Interviewer: What is the target?

Designer: A zonular occludens toxin domain-containing protein from Pseudomonas aeruginosa, possibly just one domain of it. The binder is a nanobody, numbered sequentially along its chain. All structures and outcomes here are computed, not measured.

Interviewer: The target sequence is RVIITNVRGLTRERIFQVMPETPSSCDVINLDLEDLDDMEKMRTWFMWAPRGAFIIFDETQLIFLKSWREADLKRFDFPDGPEAAKASGRPMGWLDAWTRHRHFNWDIILTTPNIAYIRDDIRM

The starting nanobody is QVQLQESGGGLVQAGGSLRLSCAASGSVFSKSIVTWYRQAPGKQREWVATMVKEDTSFYASSVEGRFTLSRDNAKNTVYLQMNSLKPEDTAVYYCNLLRKGQMYWGQGTQVTVSS

This is the structural model for those sequences.
């Protein structure tokens, strides 16, 4: 199973301590909140994460900005439209990713200092 | 605009090896996510392997331990080394590049593994 996280020090060993049933083949992908390229990878996680990935993002208010309006979210539309998304096994866009993530067998944990900083469309 | 070209496919006997290449033009490969997919006749496209960062890759269970991703940033090329090939590895292999929310696909390269 693949774990995608920005939590520093979250290692396979630490995960195993908390969840001993974790498979020995578990891969941990660490992304850095202070790296602009890693920020883009976090913002677009549903475009590249394999099915069954476990997403663990801290400081979520820095990744998915509450100030983003509908026009800003269009950048997350799957290229070439909904039929191409279906053929690739990917969400059609932002709202599809966050409302239907169980269809892709994704588990998601998002943390923040204050829940008021989190966008309404991802708090569901 | 980024364009991708896969190469290195061919006919090989079971147990053999091939190295696929995915070369990009007009982009910085080191900052992109590169994924290999494959599609056998009559089957849905299957994820094979992903390189997220320079030293961070992960693999489908069906190929883990046999396939290895590597990268040459000077050539804007990602390699998929395929060892211990099996007939069930026969497929068209596609390279996918994700850069700043945009996806690019190559045309595919045929890999045929005979028993």
């Amino acid at each position: 199973r693949v774990i995608i996280t920005n939590v520093r020090g979250l290692t396979r060993e630490r995960i195993f301590q908390v969840m001993p049933e974790t498979p020995s083949s578990c891969d941990v992908i660490n992304l850095d909140l202070e790296d602009l390229d890693d920020m883009e990878k976090m913002r677009t996680w549903f475009m590249w994460a394999p099915r069954g990935a476990f997403i663990i993002f801290d400081e979520t208010q820095l990744i998915f900005l509450k100030s983003w309006r509908e026009a800003d979210l269009k950048r997350f539309d799957f290229p070439d439209g909904p039929e191409a998304a279906k053929a690739s096994g990917r969400p059609m866009g932002w709202l599809d990713a966050w409302t239907r993530h169980r269809h892709f067998n994704w588990d998601i944990i998002l943390t923040t200092p204050n829940i008021a900083y989190i966008r309404d469309d991802i708090r569901m | 605009q980024v364009q991708l070209q896969e190469s290195g496919g061919g006919l090989v006997q079971a147990g053999g090896s091939l190295r696929l290449s995915c070369a990009a033009s007009g982009s910085v490969f080191s900052k992109s996510i590169v994924t290999w997919y494959r599609q056998a006749p009559g089957k849905q496209r299957e994820w094979v392997a992903t390189m997220v960062k320079e030293d961070t890759s992960f693999y489908a269970s069906s190929v883990e331990g046999r396939f290895t991703l590597s990268r040459d940033n000077a050539k804007n090329t990602v390699y998929l080394q395929m060892n211990s090939l099996k007939p069930e590895d026969t497929a068209v292999y596609y390279c996918n590049l994700l850069r700043k929310g945009q996806m690019y696909w190559g045309q595919g390269t045929q890999v045929t593994v005979s028993s």

What is the site like?

Designer: The target offers a largely hydrophobic surface, including Val2 and Ile29 on strands, helical Met47 and Trp48, and Pro50 in a loop. Its charged residues include Asp27, Asp37, Asp38, Glu40, Lys41 and Arg75.

Interviewer: Take the nanobody mutations I33A, F58W and K100R. Ile33 in CDR1 rests against target Lys41 and Trp48, Phe58 in CDR2 covers Val2, Ile29 and Pro50, and Lys100 in CDR3 grazes Glu40 and Arg75.

Designer: This mutant ranks far lower than the start. No reliable binding arrangement emerges, and the three effects cannot be separated.

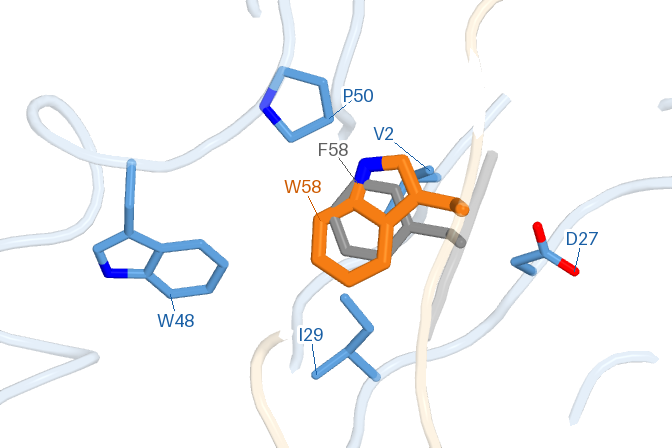
F58W near Val2, Ile29 and Pro50, with the old side chain gray, the new one orange and target residues blue. Dashes in these pictures mark polar contacts in a single prediction; the text goes by what most predictions agree on, which may be fewer bonds.

Interviewer: What about G101A? This CDR3 glycine only brushes target Thr44 and Met47.

Designer: It is predicted to boost binding and becomes the current lead. Alanine nestles against Met47 and Arg75. Its methyl group probably fills a gap, and may also steady the loop.

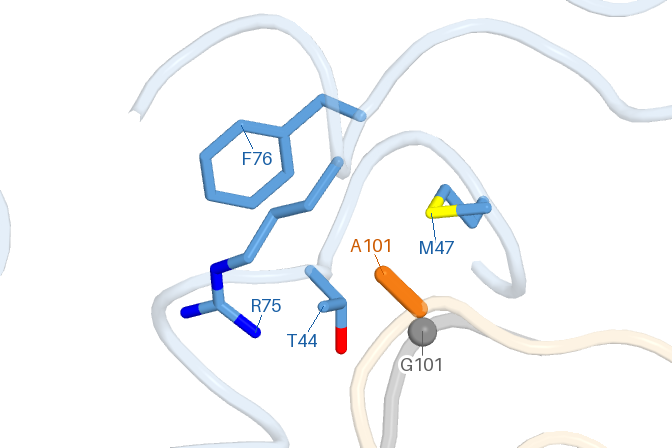
G101A beside target Thr44, Met47 and Arg75.

Interviewer: Suppose we add I33F, L98F and A101V, enlarging all three side chains. Leu98, in CDR3, lies against target Met47 and Trp48.

Designer: That ranks far below the current lead, with no dependable model of the complex. Crowding is plausible, though it could arise at any of these positions.

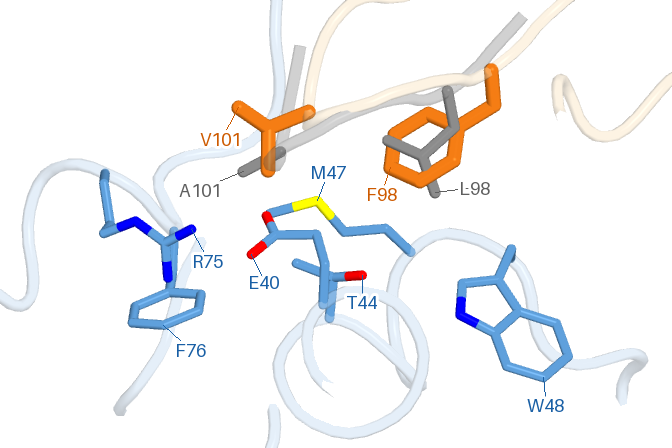
A101V and L98F near target Met47, Trp48 and Arg75.

Interviewer: And V52Y? Val52 in CDR2 touches target Ile29 and Trp48, and its backbone hydrogen-bonds to Lys41.

Designer: It is expected to hurt badly. The nanobody cannot be placed with confidence, perhaps because tyrosine's ring overfills the space valine occupies.

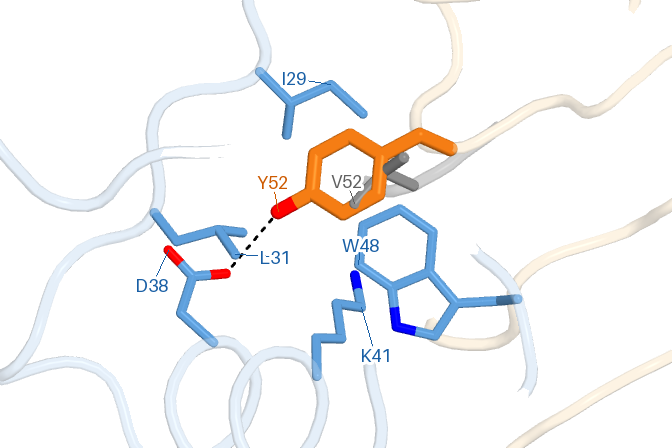
V52Y among target Ile29, Lys41 and Trp48.

Interviewer: How does F58N fare? In the current lead, Phe58 meets target Val2, Ile29, Trp48 and Pro50.

Designer: It is computed to be unfavorable. Asparagine keeps Val2 and Ile29 and hydrogen-bonds to Asp27, but loses Trp48 and Pro50. The polar bond apparently cannot repay the lost hydrophobic cover.

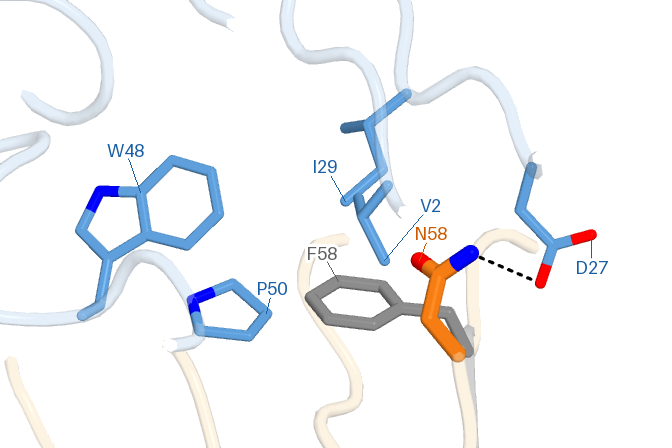
F58N with target Val2, Asp27, Ile29 and Pro50.

Interviewer: Consider K31Q, K53L and A101S. Lys31 forms a salt bridge with target Asp37, Lys53 forms one with Asp38 and hydrogen-bonds to Asn30's backbone, and Ala101 touches Met47 and Arg75.

Designer: Together they are predicted to diminish binding sharply. Gln31 still touches Asp37, but both salt bridges vanish, and Leu53 gives up Asn30 to lean on Lys41. Ser101 hydrogen-bonds to Arg75 but leaves Met47. Losing positive charge beside the aspartates may matter, though no mutation is isolated.

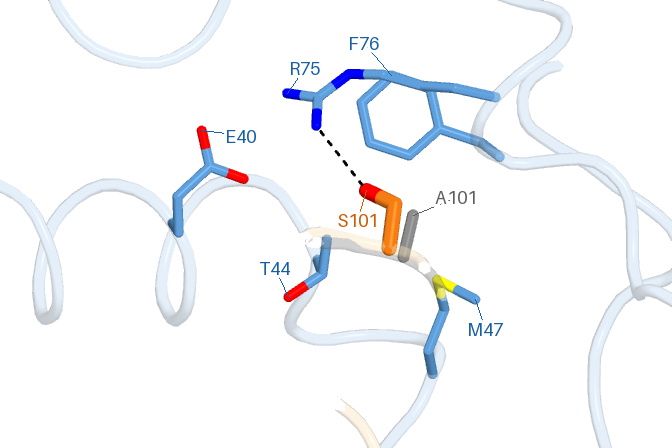
A101S near target Met47 and Arg75.

Interviewer: What if Phe58, over target Val2, Ile29, Trp48 and Pro50, becomes isoleucine, F58I?

Designer: The mutant ranks higher and takes over as the current lead. Ile58 no longer reaches Trp48, but retains Val2, Ile29 and Pro50 and also touches Asp27. A compact, branched hydrophobe seems to fit these strands better than a ring.

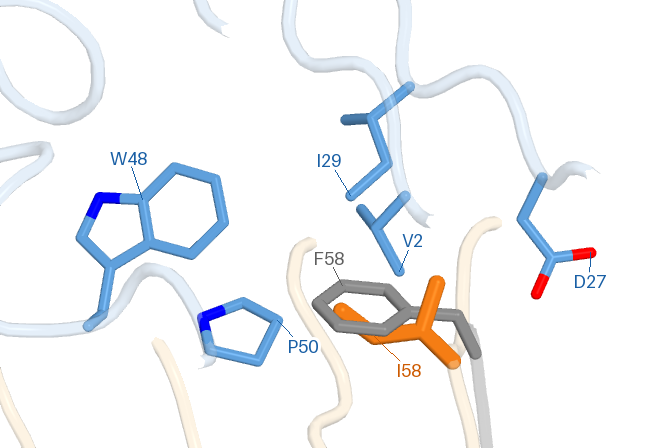
F58I against target Val2, Asp27, Ile29 and Pro50.

Interviewer: Now V52P, K53R and L98Y. Val52 and Leu98 both touch target Trp48, while Lys53 holds Asn30 and Asp38.

Designer: The combination is predicted to be very harmful. Arg53 preserves lysine's bonds and Tyr98 adds Thr44, but Pro52 loses Trp48. Elsewhere, nanobody Thr56 leaves Ile29 and Ala101 leaves Arg75, suggesting that the interface shifts.

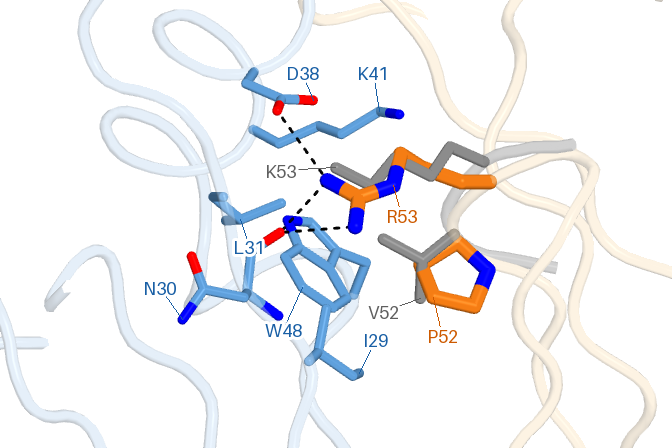
V52P and K53R near target Ile29, Asn30, Asp38 and Trp48.

Interviewer: What about V34L, R99Y and K100G? Val34 has no consistent target contact, Arg99 skims Asp37, and Lys100 now rests on Glu40.

Designer: This set is expected to help, and all three carry forward into the current lead. Neither Leu34 nor Tyr99 engages the target steadily, and Gly100 only grazes Glu40, Thr44 and Arg75. The contacts do not explain the gain, and no single mutation can take credit.

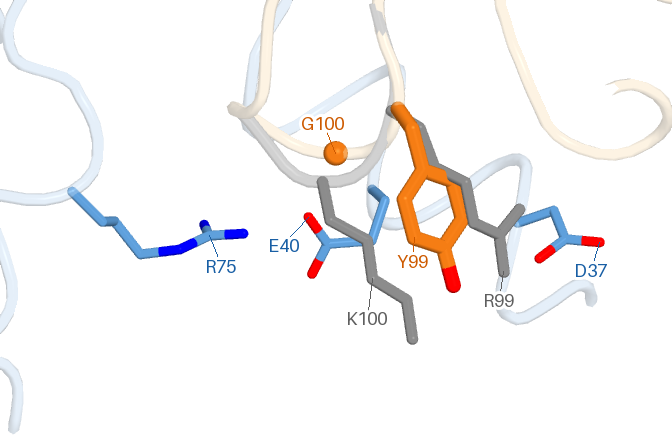
K100G and R99Y near target Asp37, Glu40 and Arg75.

Interviewer: Take I33T, V52F and I58F. The existing residues cover target Lys41, Trp48 and the patch around Ile29.

Designer: The mutant ranks much lower, without a trustworthy pose. Phe58 already ranks below isoleucine, and Phe52 may crowd the site as Tyr52 seems to, but each one's share is unknown.

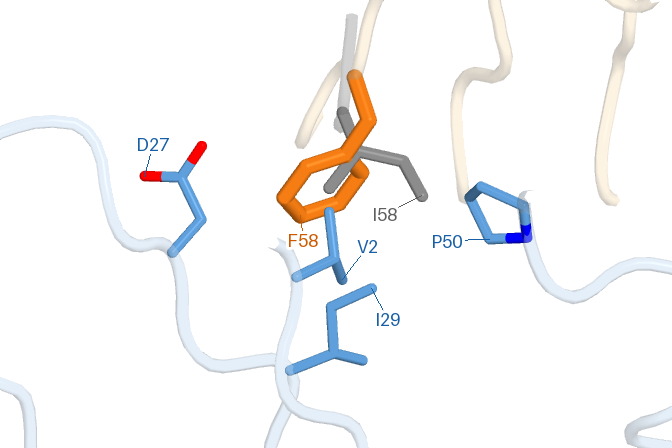
I58F beside target Val2, Asp27, Ile29 and Pro50.

Interviewer: And I33D alone, where isoleucine touches target Lys41 and Trp48?

Designer: It is computed to be strongly unfavorable, and the nanobody finds no convincing position. Aspartate could in principle pair with lysine, but burying a charge against tryptophan is probably too costly.

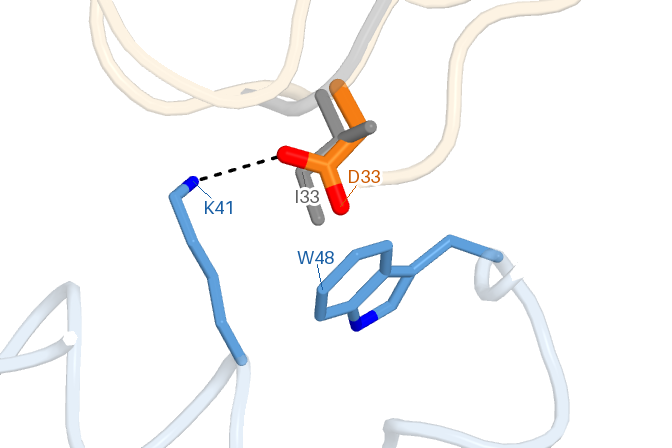
I33D next to target Lys41 and Trp48.

Interviewer: How about I33Y, against those same residues?

Designer: Predicted binding diminishes greatly, again without a reliable complex. With both aspartate and tyrosine faring poorly, this spot appears to need a nonpolar side chain of limited size.

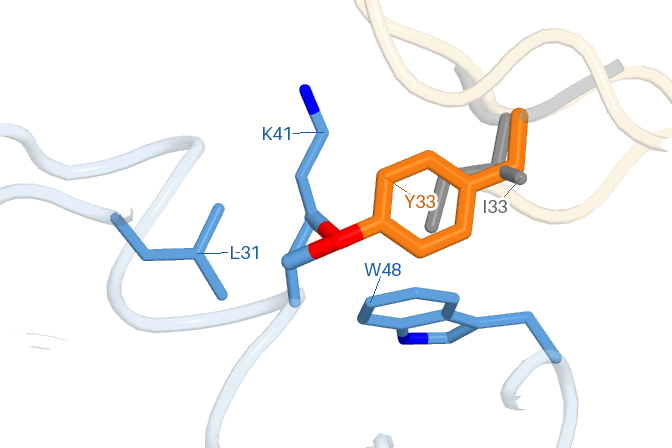
I33Y near target Leu31, Lys41 and Trp48.

Interviewer: Consider I33L, K53H and L98E. Ile33 and Leu98 share target Trp48, and Lys53 pairs with Asp38.

Designer: They are expected to hurt considerably, and the pose is uncertain. Glutamate brings charge to a hydrophobic patch and histidine is mostly neutral, so we cannot tell whether Leu33 alone would be tolerated.

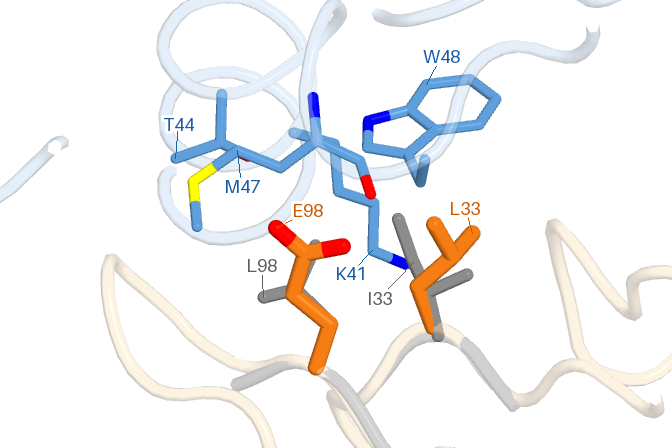
L98E and I33L, overlaid on the earlier design's pose, near target Lys41, Met47 and Trp48.

Interviewer: What of I33E, I58P and L98A? The old side chains lie over target Trp48, Ile29 and Met47, respectively.

Designer: This mutant falls far lower in rank, with no credible arrangement. Each mutation could reduce hydrophobic cover, and proline could also distort the backbone.

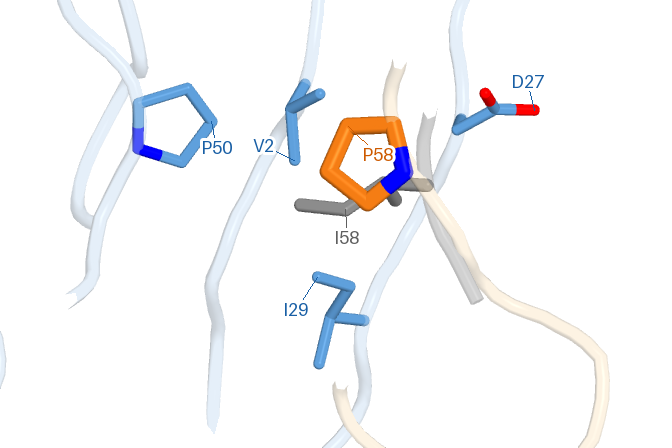
I58P near target Val2, Ile29 and Pro50.

Interviewer: And G100T, where glycine lightly touches target Glu40, Thr44 and Arg75?

Designer: It is predicted to be harmless, ranking about level, so the current lead keeps glycine. Threonine settles against Glu40 for no apparent gain, suggesting that this position has some latitude.

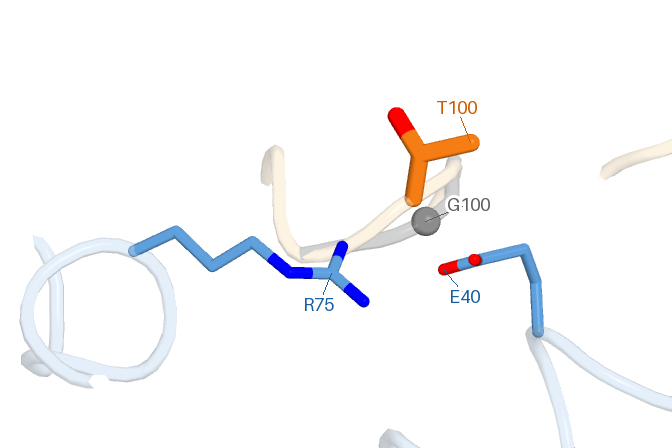
G100T beside target Glu40 and Arg75.

Interviewer: Take K31H, V52I and I58L. Lys31 now touches target Asp37 without a salt bridge, Val52 meets Ile29, Lys41 and Trp48, and Ile58 covers Val2, Asp27, Ile29 and Pro50.

Designer: The mutant ranks about the same, and the current lead stays. His31 hydrogen-bonds to Asp37, Ile52 keeps valine's contacts, and Leu58 loses only Asp27. Similar chemistry seems tolerated, although opposing effects could cancel.

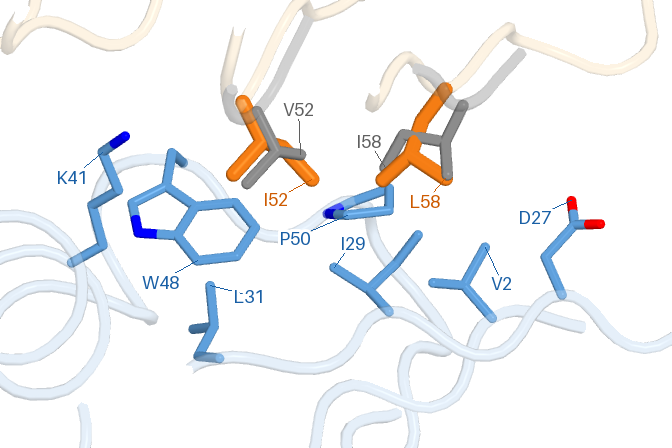
I58L and V52I near target Val2, Ile29, Trp48 and Pro50.

Interviewer: Which design is best overall?

Designer: The one carrying V34L, F58I, R99Y, K100G and G101A, which ranks far higher than the start and has a confidently predicted interface: QVQLQESGGGLVQAGGSLRLSCAASGSVFSKSILTWYRQAPGKQREWVATMVKEDTSIYASSVEGRFTLSRDNAKNTVYLQMNSLKPEDTAVYYCNLLYGAQMYWGQGTQVTVSS

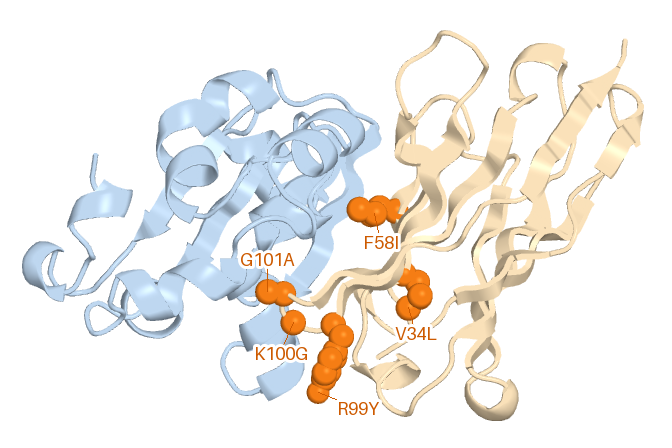
The final complex, with the target pale blue, the nanobody pale orange and side chains that differ from the start as orange spheres.

Interviewer: So what does this target want from a binder?

Designer: The predictions favor modestly sized aliphatic side chains: Ile33 and Val52 around target Trp48, Ile58 over Val2, Ile29 and Pro50, and Ala101 against Met47 and Arg75. They also support keeping Leu98 on Met47 and Trp48, and positive Lys53 opposite Asp38, though those positions change only in combinations.

Nanobody Trp47, Thr56 and Met103 extend the packing, while framework Tyr37 and Arg45 hydrogen-bond to target Arg90 and Ser88. Positions 31 and 100 appear more forgiving.

The predictions argue against acids or large rings at 33, large rings at 52, and trading hydrophobic cover at 58 for a hydrogen bond.